Nanobody substitutions against a bacterial GTP pyrophosphokinase

The target was a bacterial GTP pyrophosphokinase, with this sequence: MRTLEDAIALAVEAHRGQRDKAGQPYILHPLRLMLKLETEEERTVAILHDVVEDTPWTIERLREQGYAEPVLRALEGLTRRQEESYEAFIERLRPDPLARRVKLADLEDNMDVRRLTQVTAKDMDRLARYRAAWARLKQL

The starting nanobody was: EVQLVESGGGLVQPGRSLTLSCAASGFTIIGNVMGWYRQAPGKQRELVAAILRSSTYYADSVKGRFTISRDNAKNSIYLQMNSLRPEDTALYYCAAWDSVTIQFYWGQGTQVTVSS

Predicted complex (target, then binder):
């Protein structure tokens, strides 16, 4: 049985050396998400939410480690599929309350321009797309 | 209540200059992305320039001619538009992104018409 501490340790190692757009250690992003959420299940999904997408880890490897099926289901929902539009991705994860809660926190963190050092056309386009997704996920 | 109020638009001849102003109230421009968009008749609204702290962005069509700036004490941003061309004719909007409220805020727009 895997604990929140096990998930934090895994995420730290999996993201080691990765950096965000501002040049900070990437692990700070999932840590901020985790701290915004309340339950151990929510926090476990938050800290791991980019592990499959951004590292060599897979859902199957995480299952072999002993993570619970609700966590694995939410992580799969939070991992965008090849050739999946962003809108389809949001619609696919939306029915899972766990994935939806984590994605809302993720969007809010990604839209926080106070941590940006530069502004680009891509940043402005992403803000608009993320705001639309955020609004869609707020609707139940 | 957040308000963005543009001013400085008008009719000018090609090759002339205009300065647009946008005064913000109900929030601080400090730490937020501020920008200018424009919309010509029959076209989609497009980003012209943006500013975040000391970083600026300009659309390719206006680089070297337009300059965005801000005055934190007056809680305002500006767009200096030099060497104006007929294709710059548009309704110009001040815009702000506020990370705390997760909102885009828009002004009502100020018309710029570049014509002989």
């Amino acid at each position: 049985m895997r604990t929140l501490e096990d998930a934090i340790a895994l995420a730290v190692e999996a993201h080691r050396g990765q950096r965000d757009k501002a040049g900070q250690p990437y692990i700070l992003h999932p840590l901020r998400l985790m701290l915004k959420l309340e339950t151990e299940e929510e926090r476990t999904v938050a800290i791991l939410h980019d592990v499959v997408e951004d590292t060599p880890w897979t859902i199957e490897r995480l299952r072999e480690q002993g993570y619970a099926e609700p966590v694995l289901r939410a992580l799969e929902g939070l991992t965008r599929r090849q050739e999946e539009s962003y809108e389809a991705f949001i619609e696919r994860l939306r029915p899972d309350p766990l994935a939806r809660r984590v994605k809302l926190a993720d969007l809010e963190d990604n839209m926080d321009v106070r941590r940006l050092t530069q502004v680009t056309a891509k940043d402005m386009d992403r803000l608009a797309r993320y705001r639309a997704a955020w609004a869609r996920l707020k609707q139940l | 209540e957040v308000q963005l109020v543009e001013s400085g638009g008008g009719l000018v001849q090609p090759g002339r200059s205009l300065t647009l102003s946008c005064a913000a109230s109900g929030f601080t421009i400090i730490g937020n992305v501020m920008g200018w968009y424009r919309q010509a008749p029959g076209k989609q609204r497009e980003l012209v320039a943006a500013i975040l702290r000391s970083s600026t962005y300009y659309a390719d069509s206006v680089k070297g001619r337009f300059t965005i700036s801000r005055d934190n004490a007056k809680n305002s941003i500006y767009l200096q538009m030099n060497s104006l061309r007929p294709e710059d004719t548009a309704l110009y909007y001040c815009a702000a992104w506020d990370s705390v409220t997760i909102q885009f805020y828009w002004g009502q727009g100020t018309q710029v018409t570049v014509s002989s």

All structures and binding changes here came from a computational model judging predicted interfaces, and none was measured.

The first step combined Ile51 to Leu in CDR2 with Ser99 to Arg in CDR3 (numbering sequentially along each chain). With both in place, the binder was predicted to outbind the starting design. Residue 51 only grazed the target's Val119 before and after. Ser99 had hydrogen bonded to the backbone of target Met111 and Val113 and touched Asp112, whereas arginine lay against Val113 and Arg114, despite the like charge. Elsewhere, the binder's Leu52 gained contact with target Val113 and its Arg53 bonded to that residue's backbone, while its Trp97 lost a backbone bond to target Met111. The altered contacts suggest that Arg99 mattered more, but neither substitution was tried alone. Both went into the working design.

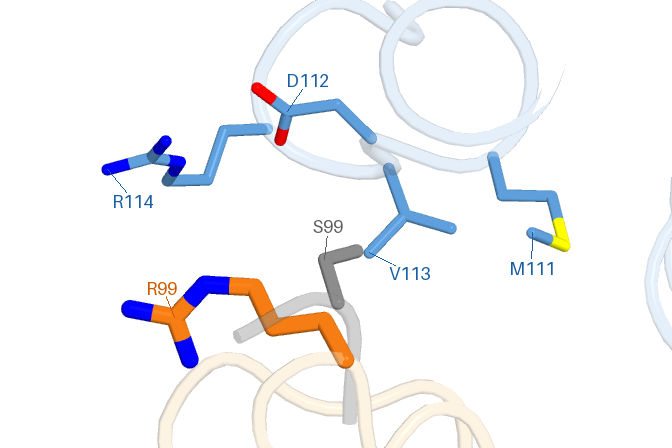
Ser99 to Arg, with the old side chain in gray, the new one in orange, and target Met111, Asp112, Val113 and Arg114 in blue. Only one of the repeated predictions is pictured each time, with dashes for its possible hydrogen bonds; some don't hold up in repeat predictions, and the text doesn't count them.

In the model, Ala50 to Gly in CDR2 left the nanobody worse at binding than the working design. The alanine methyl had rested against Val119 in a target loop, which glycine hardly reached, and the binder's Ser55 lost its hydrogen bond to the Val119 backbone. That methyl probably helped seat CDR2 against the loop, and glycine's flexibility may have added to the cost. Ala50 stayed.

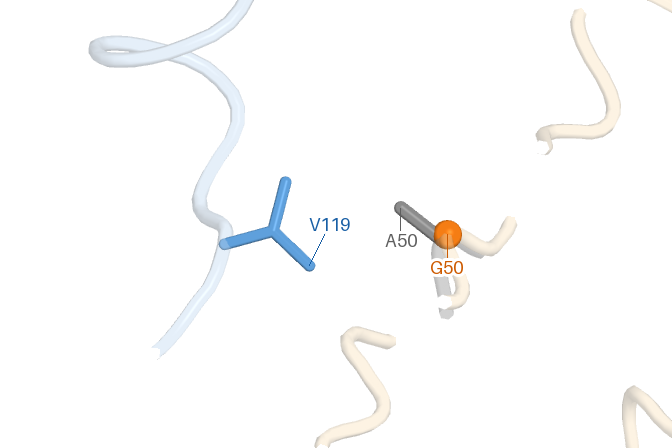
Ala50 to Gly, beside target Val119.

Next came Val33 to Ile in CDR1, and judged against the working design, this variant's predicted hold on the target was firmer. Valine had touched target Val113 and Met124. Isoleucine kept those contacts and also reached Val119, so its extra carbon may have filled a little space among these nonpolar side chains. Ile33 was carried forward.

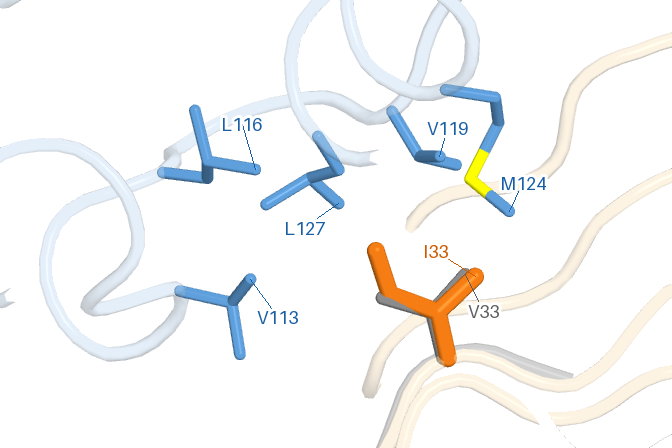
Val33 to Ile, among target Val113, Leu116, Val119, Met124 and Leu127.

According to the calculation, Leu51 to Val in CDR2 appeared neutral. Either side chain merely brushed target Val119, so there was presumably little contact to lose by shortening it. The working design kept Leu51.

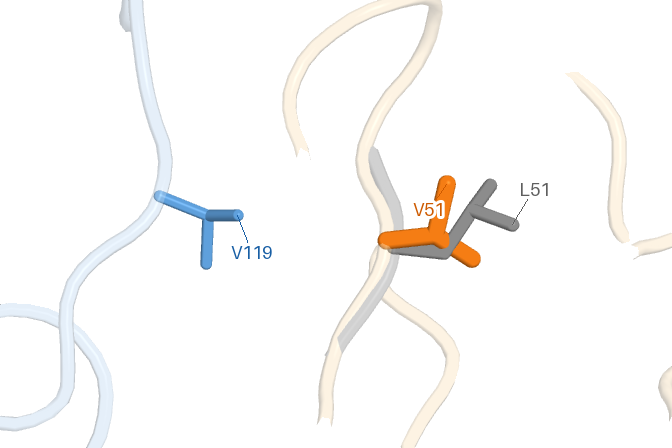
Leu51 to Val, near target Val119.

Checked in silico, Ile33 to Phe together with Arg53 to Met looked like a large downgrade. In CDR1, phenylalanine still met target Val119 and Met124 but lost Val113. In CDR2, Arg53 had hydrogen bonded to the backbone of target Val113 and Leu116, while methionine, whose side chain cannot donate such bonds, found no lasting contact. The binder's Arg99 also came away from target Val113, and its Phe104 from target Met124. An oversized ring and the missing hydrogen bonds were both plausible causes, and this step could not separate them. Neither substitution was kept.

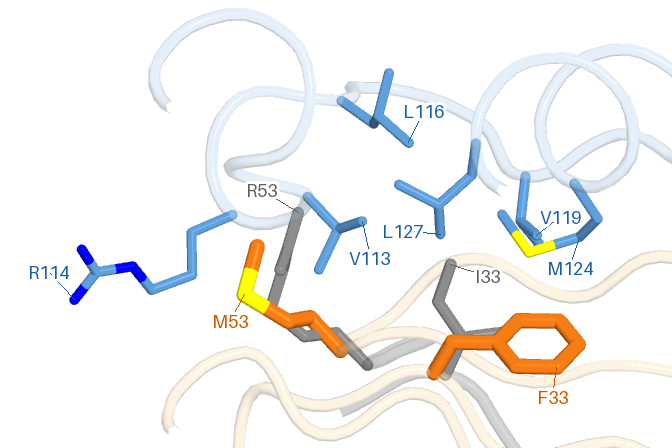
Ile33 to Phe and Arg53 to Met, with target Val113, Arg114, Leu116, Val119, Met124 and Leu127.

With Trp97 to Tyr in CDR3, the binder was predicted to match the working design. Tryptophan had spread across target Met111, Val113, Leu127 and Arg131, of which the smaller tyrosine retained Val113 and Leu127. The binder's Phe104 meanwhile picked up target Arg131 and gave up Met124. A smaller aromatic ring seemed adequate, perhaps because Phe104 covered part of the vacated surface. With no gain to carry forward, Trp97 remained.

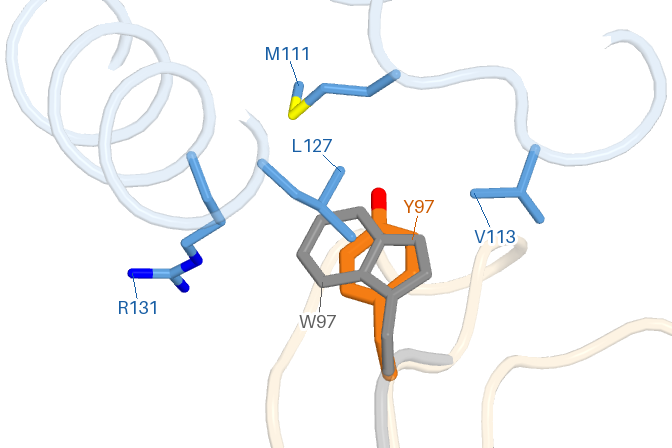
Trp97 to Tyr, with target Met111, Val113, Leu127 and Arg131.

As modelled, Ile33 to Trp left the nanobody far worse at binding the target. Like phenylalanine, tryptophan touched target Val119 and Met124 but not Val113. Other contacts disappeared too: framework Leu47 with target Met124, and CDR2's Ala50 and Ser55 with target Val119 and Gln118, respectively. The likely explanation is that the bulky ring propped the surfaces apart. This showed that a large aromatic here could do harm by itself, although it did not settle phenylalanine's share in the earlier pair. Ile33 was retained.

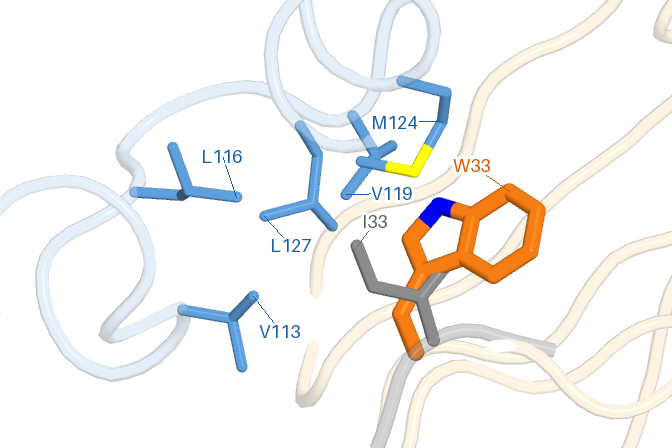
Ile33 to Trp, among target Val113, Leu116, Val119, Met124 and Leu127.

Compared with the working design, the Trp97 to Ser variant had a much looser computed hold. Where tryptophan had covered the helical target residues Met111, Val113, Leu127 and Arg131, the model could not place serine with confidence, so there were no reliable new contacts to interpret. Given that tyrosine had been tolerated, the position probably needed a broad side chain that a small polar residue could not replace. The substitution was dropped.

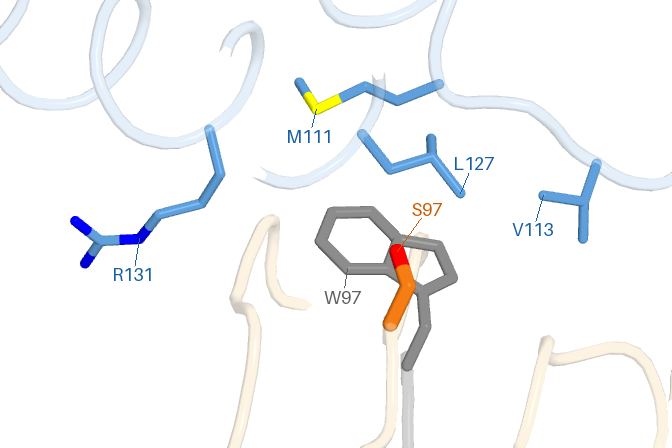
Trp97 to Ser, with target Met111, Val113, Leu127 and Arg131.

By the model's estimate, Gln103 to Asn in CDR3 neither boosted nor compromised binding. Both amide residues hydrogen bonded to target Arg131, so the interaction survived the removal of a methylene group, which fits the unchanged result. Gln103 stayed in the working design.

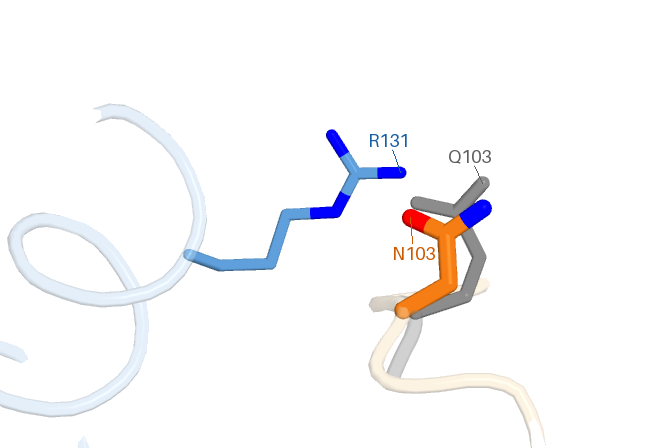
Gln103 to Asn, beside target Arg131.

The next step paired Arg53 to Asp with Arg99 to Glu, and in silico it looked like a downgrade. Aspartate lost Arg53's hydrogen bonds to the backbone of target Val113 and Leu116 and made no stable contact of its own, as might be expected of a short acid replacing a long donor. Glu99 touched target Arg114 and formed a salt bridge with it, and it bonded to the Val113 backbone, but it also sat near the target's negatively charged Asp112. The contacts pointed toward position 53, though this pair alone could not establish that. Both arginines were kept.

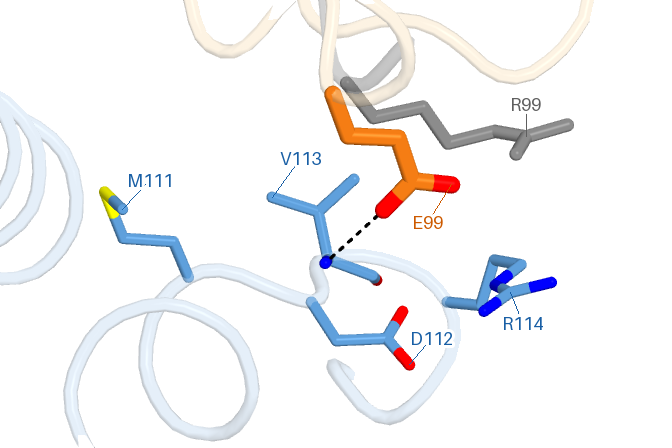
Arg99 to Glu from the paired substitution, with target Met111, Asp112, Val113 and Arg114.

With Tyr57 to Phe in CDR2, the modelled binder appeared level with the working design. Both rings lay along target Val119, Thr120 and Ala121, suggesting that the ring did the work and the hydroxyl added little. The binder's Arg53 gained contact with target Arg114, while its Leu47 lost contact with target Met124. Tyr57 remained.

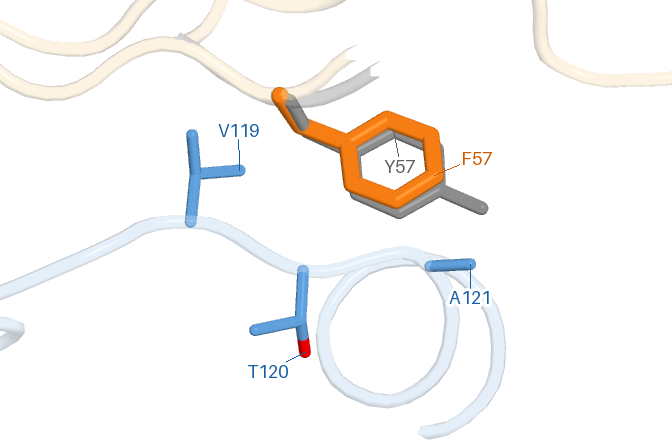
Tyr57 to Phe, alongside target Val119, Thr120 and Ala121.

In the model, Arg99 to Glu on its own left the nanobody no better or worse at binding. Glutamate again made a salt bridge with target Arg114 and a hydrogen bond to the Val113 backbone. It also approached target Asp112, and the binder's Trp97 lost contact with Val113. With opposite charges so close together on the target, either charge at position 99 met a like charge, which may explain why the reversal brought no net gain. This step also implicated Arg53 to Asp as the likely cause of the loss when the two were paired. Arg99 stayed.

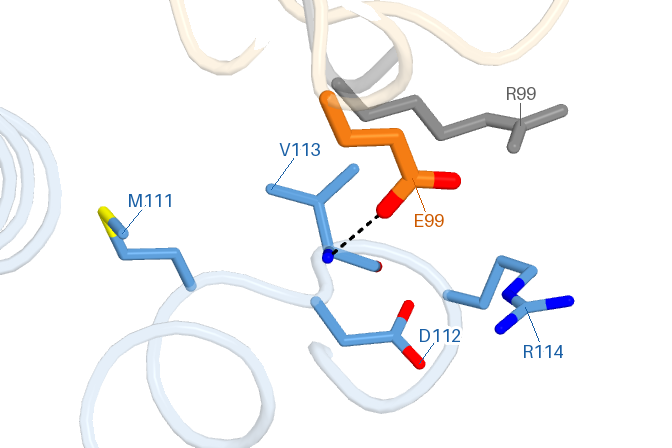
Arg99 to Glu alone, with target Met111, Asp112, Val113 and Arg114.

Set against the working design, the Asp98 to Val variant was predicted to hold the target more firmly. Neither residue at this CDR3 position made a persistent contact with the target, so the contacts did not explain the gain. An effect on loop shape or overall charge was possible but untested. Val98 joined the working design.

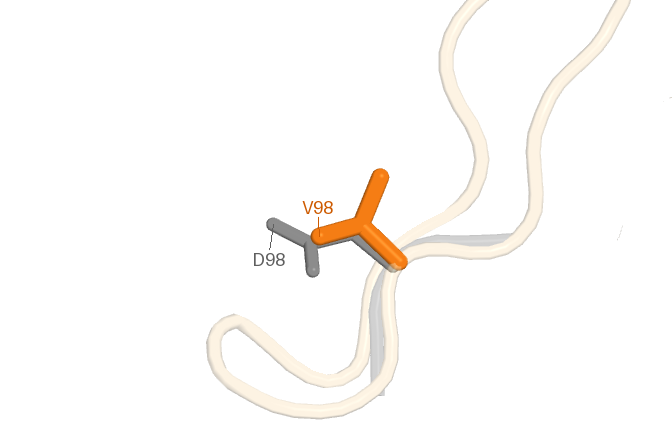
Asp98 to Val, with no target residue close enough to be drawn.

According to the prediction, Ile33 to Val, which restored the starting CDR1 residue, appeared neutral. Valine kept target Val113 and Met124 and lost Val119, reversing the contact change that had earlier accompanied an improvement. The binder now carried Val98, so isoleucine's advantage may have depended on background or been less robust than it first looked. The contacts could not tell which. Ile33 was retained.

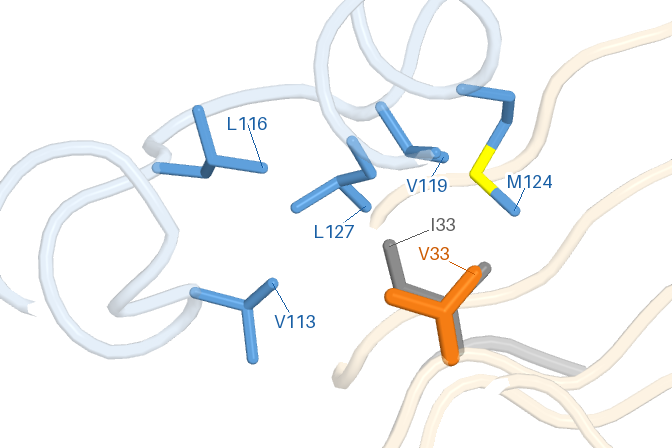
Ile33 to Val, among target Val113, Leu116, Val119, Met124 and Leu127.

Checked computationally, Thr56 to Ser in CDR2 looked like a wash. Both residues only skimmed target Val119, so threonine's methyl apparently contributed little to the interface. Thr56 stayed.

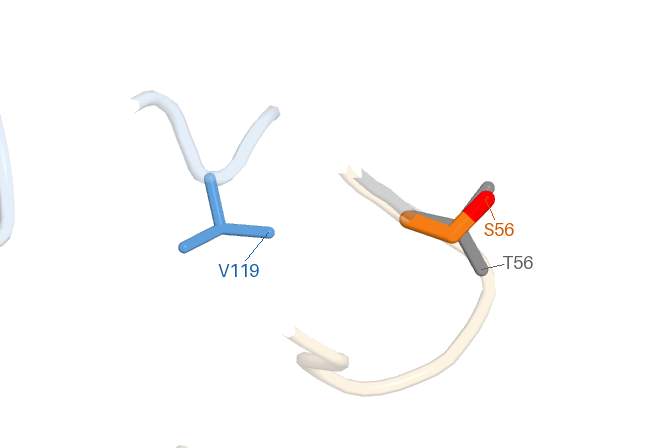
Thr56 to Ser, near target Val119.

The best design overall carried Val33 to Ile, Ile51 to Leu, Asp98 to Val and Ser99 to Arg. It was predicted to bind far better than the start, and its interface was modelled with confidence.

Its sequence was: EVQLVESGGGLVQPGRSLTLSCAASGFTIIGNIMGWYRQAPGKQRELVAALLRSSTYYADSVKGRFTISRDNAKNSIYLQMNSLRPEDTALYYCAAWVRVTIQFYWGQGTQVTVSS

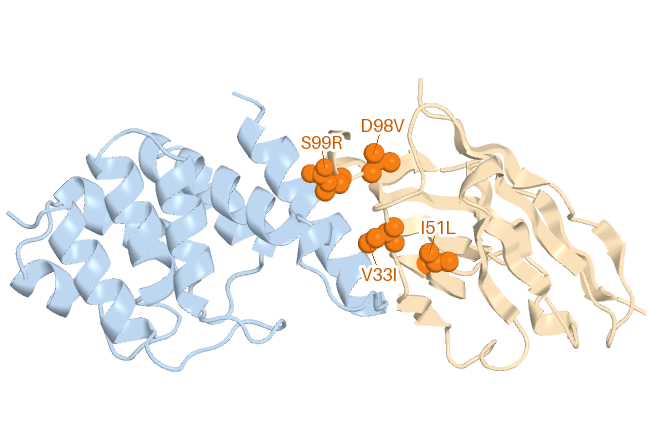
The whole final complex, with the target in pale blue, the binder in pale orange, and side chains that differ from the start as orange spheres.

Taken together, the predictions favored a close nonpolar fit around target Val113, Val119 and Met124, supported by hydrogen bonds to the target's backbone. On the binder, that meant a branched aliphatic residue at 33, with isoleucine at least as good as valine, and alanine's methyl at 50. It also meant arginine at 53 to reach the backbone of target Val113 and Leu116. Aromatic rings suited two other places: tryptophan or tyrosine at 97, against the target's helical surface, and tyrosine or phenylalanine at 57. The binder's Leu47, Leu52, Ser55, Ile102 and Phe104 also formed part of the final interface but were never varied.

The predictions accepted arginine or glutamate at 99 and conservative swaps at 51, 56 and 103, and they preferred valine to aspartate at 98 for reasons the contacts left open. They argued against a bulky aromatic at 33, glycine at 50, a small polar residue at 97 and, on the less direct evidence of paired substitutions, giving up the arginine at 53.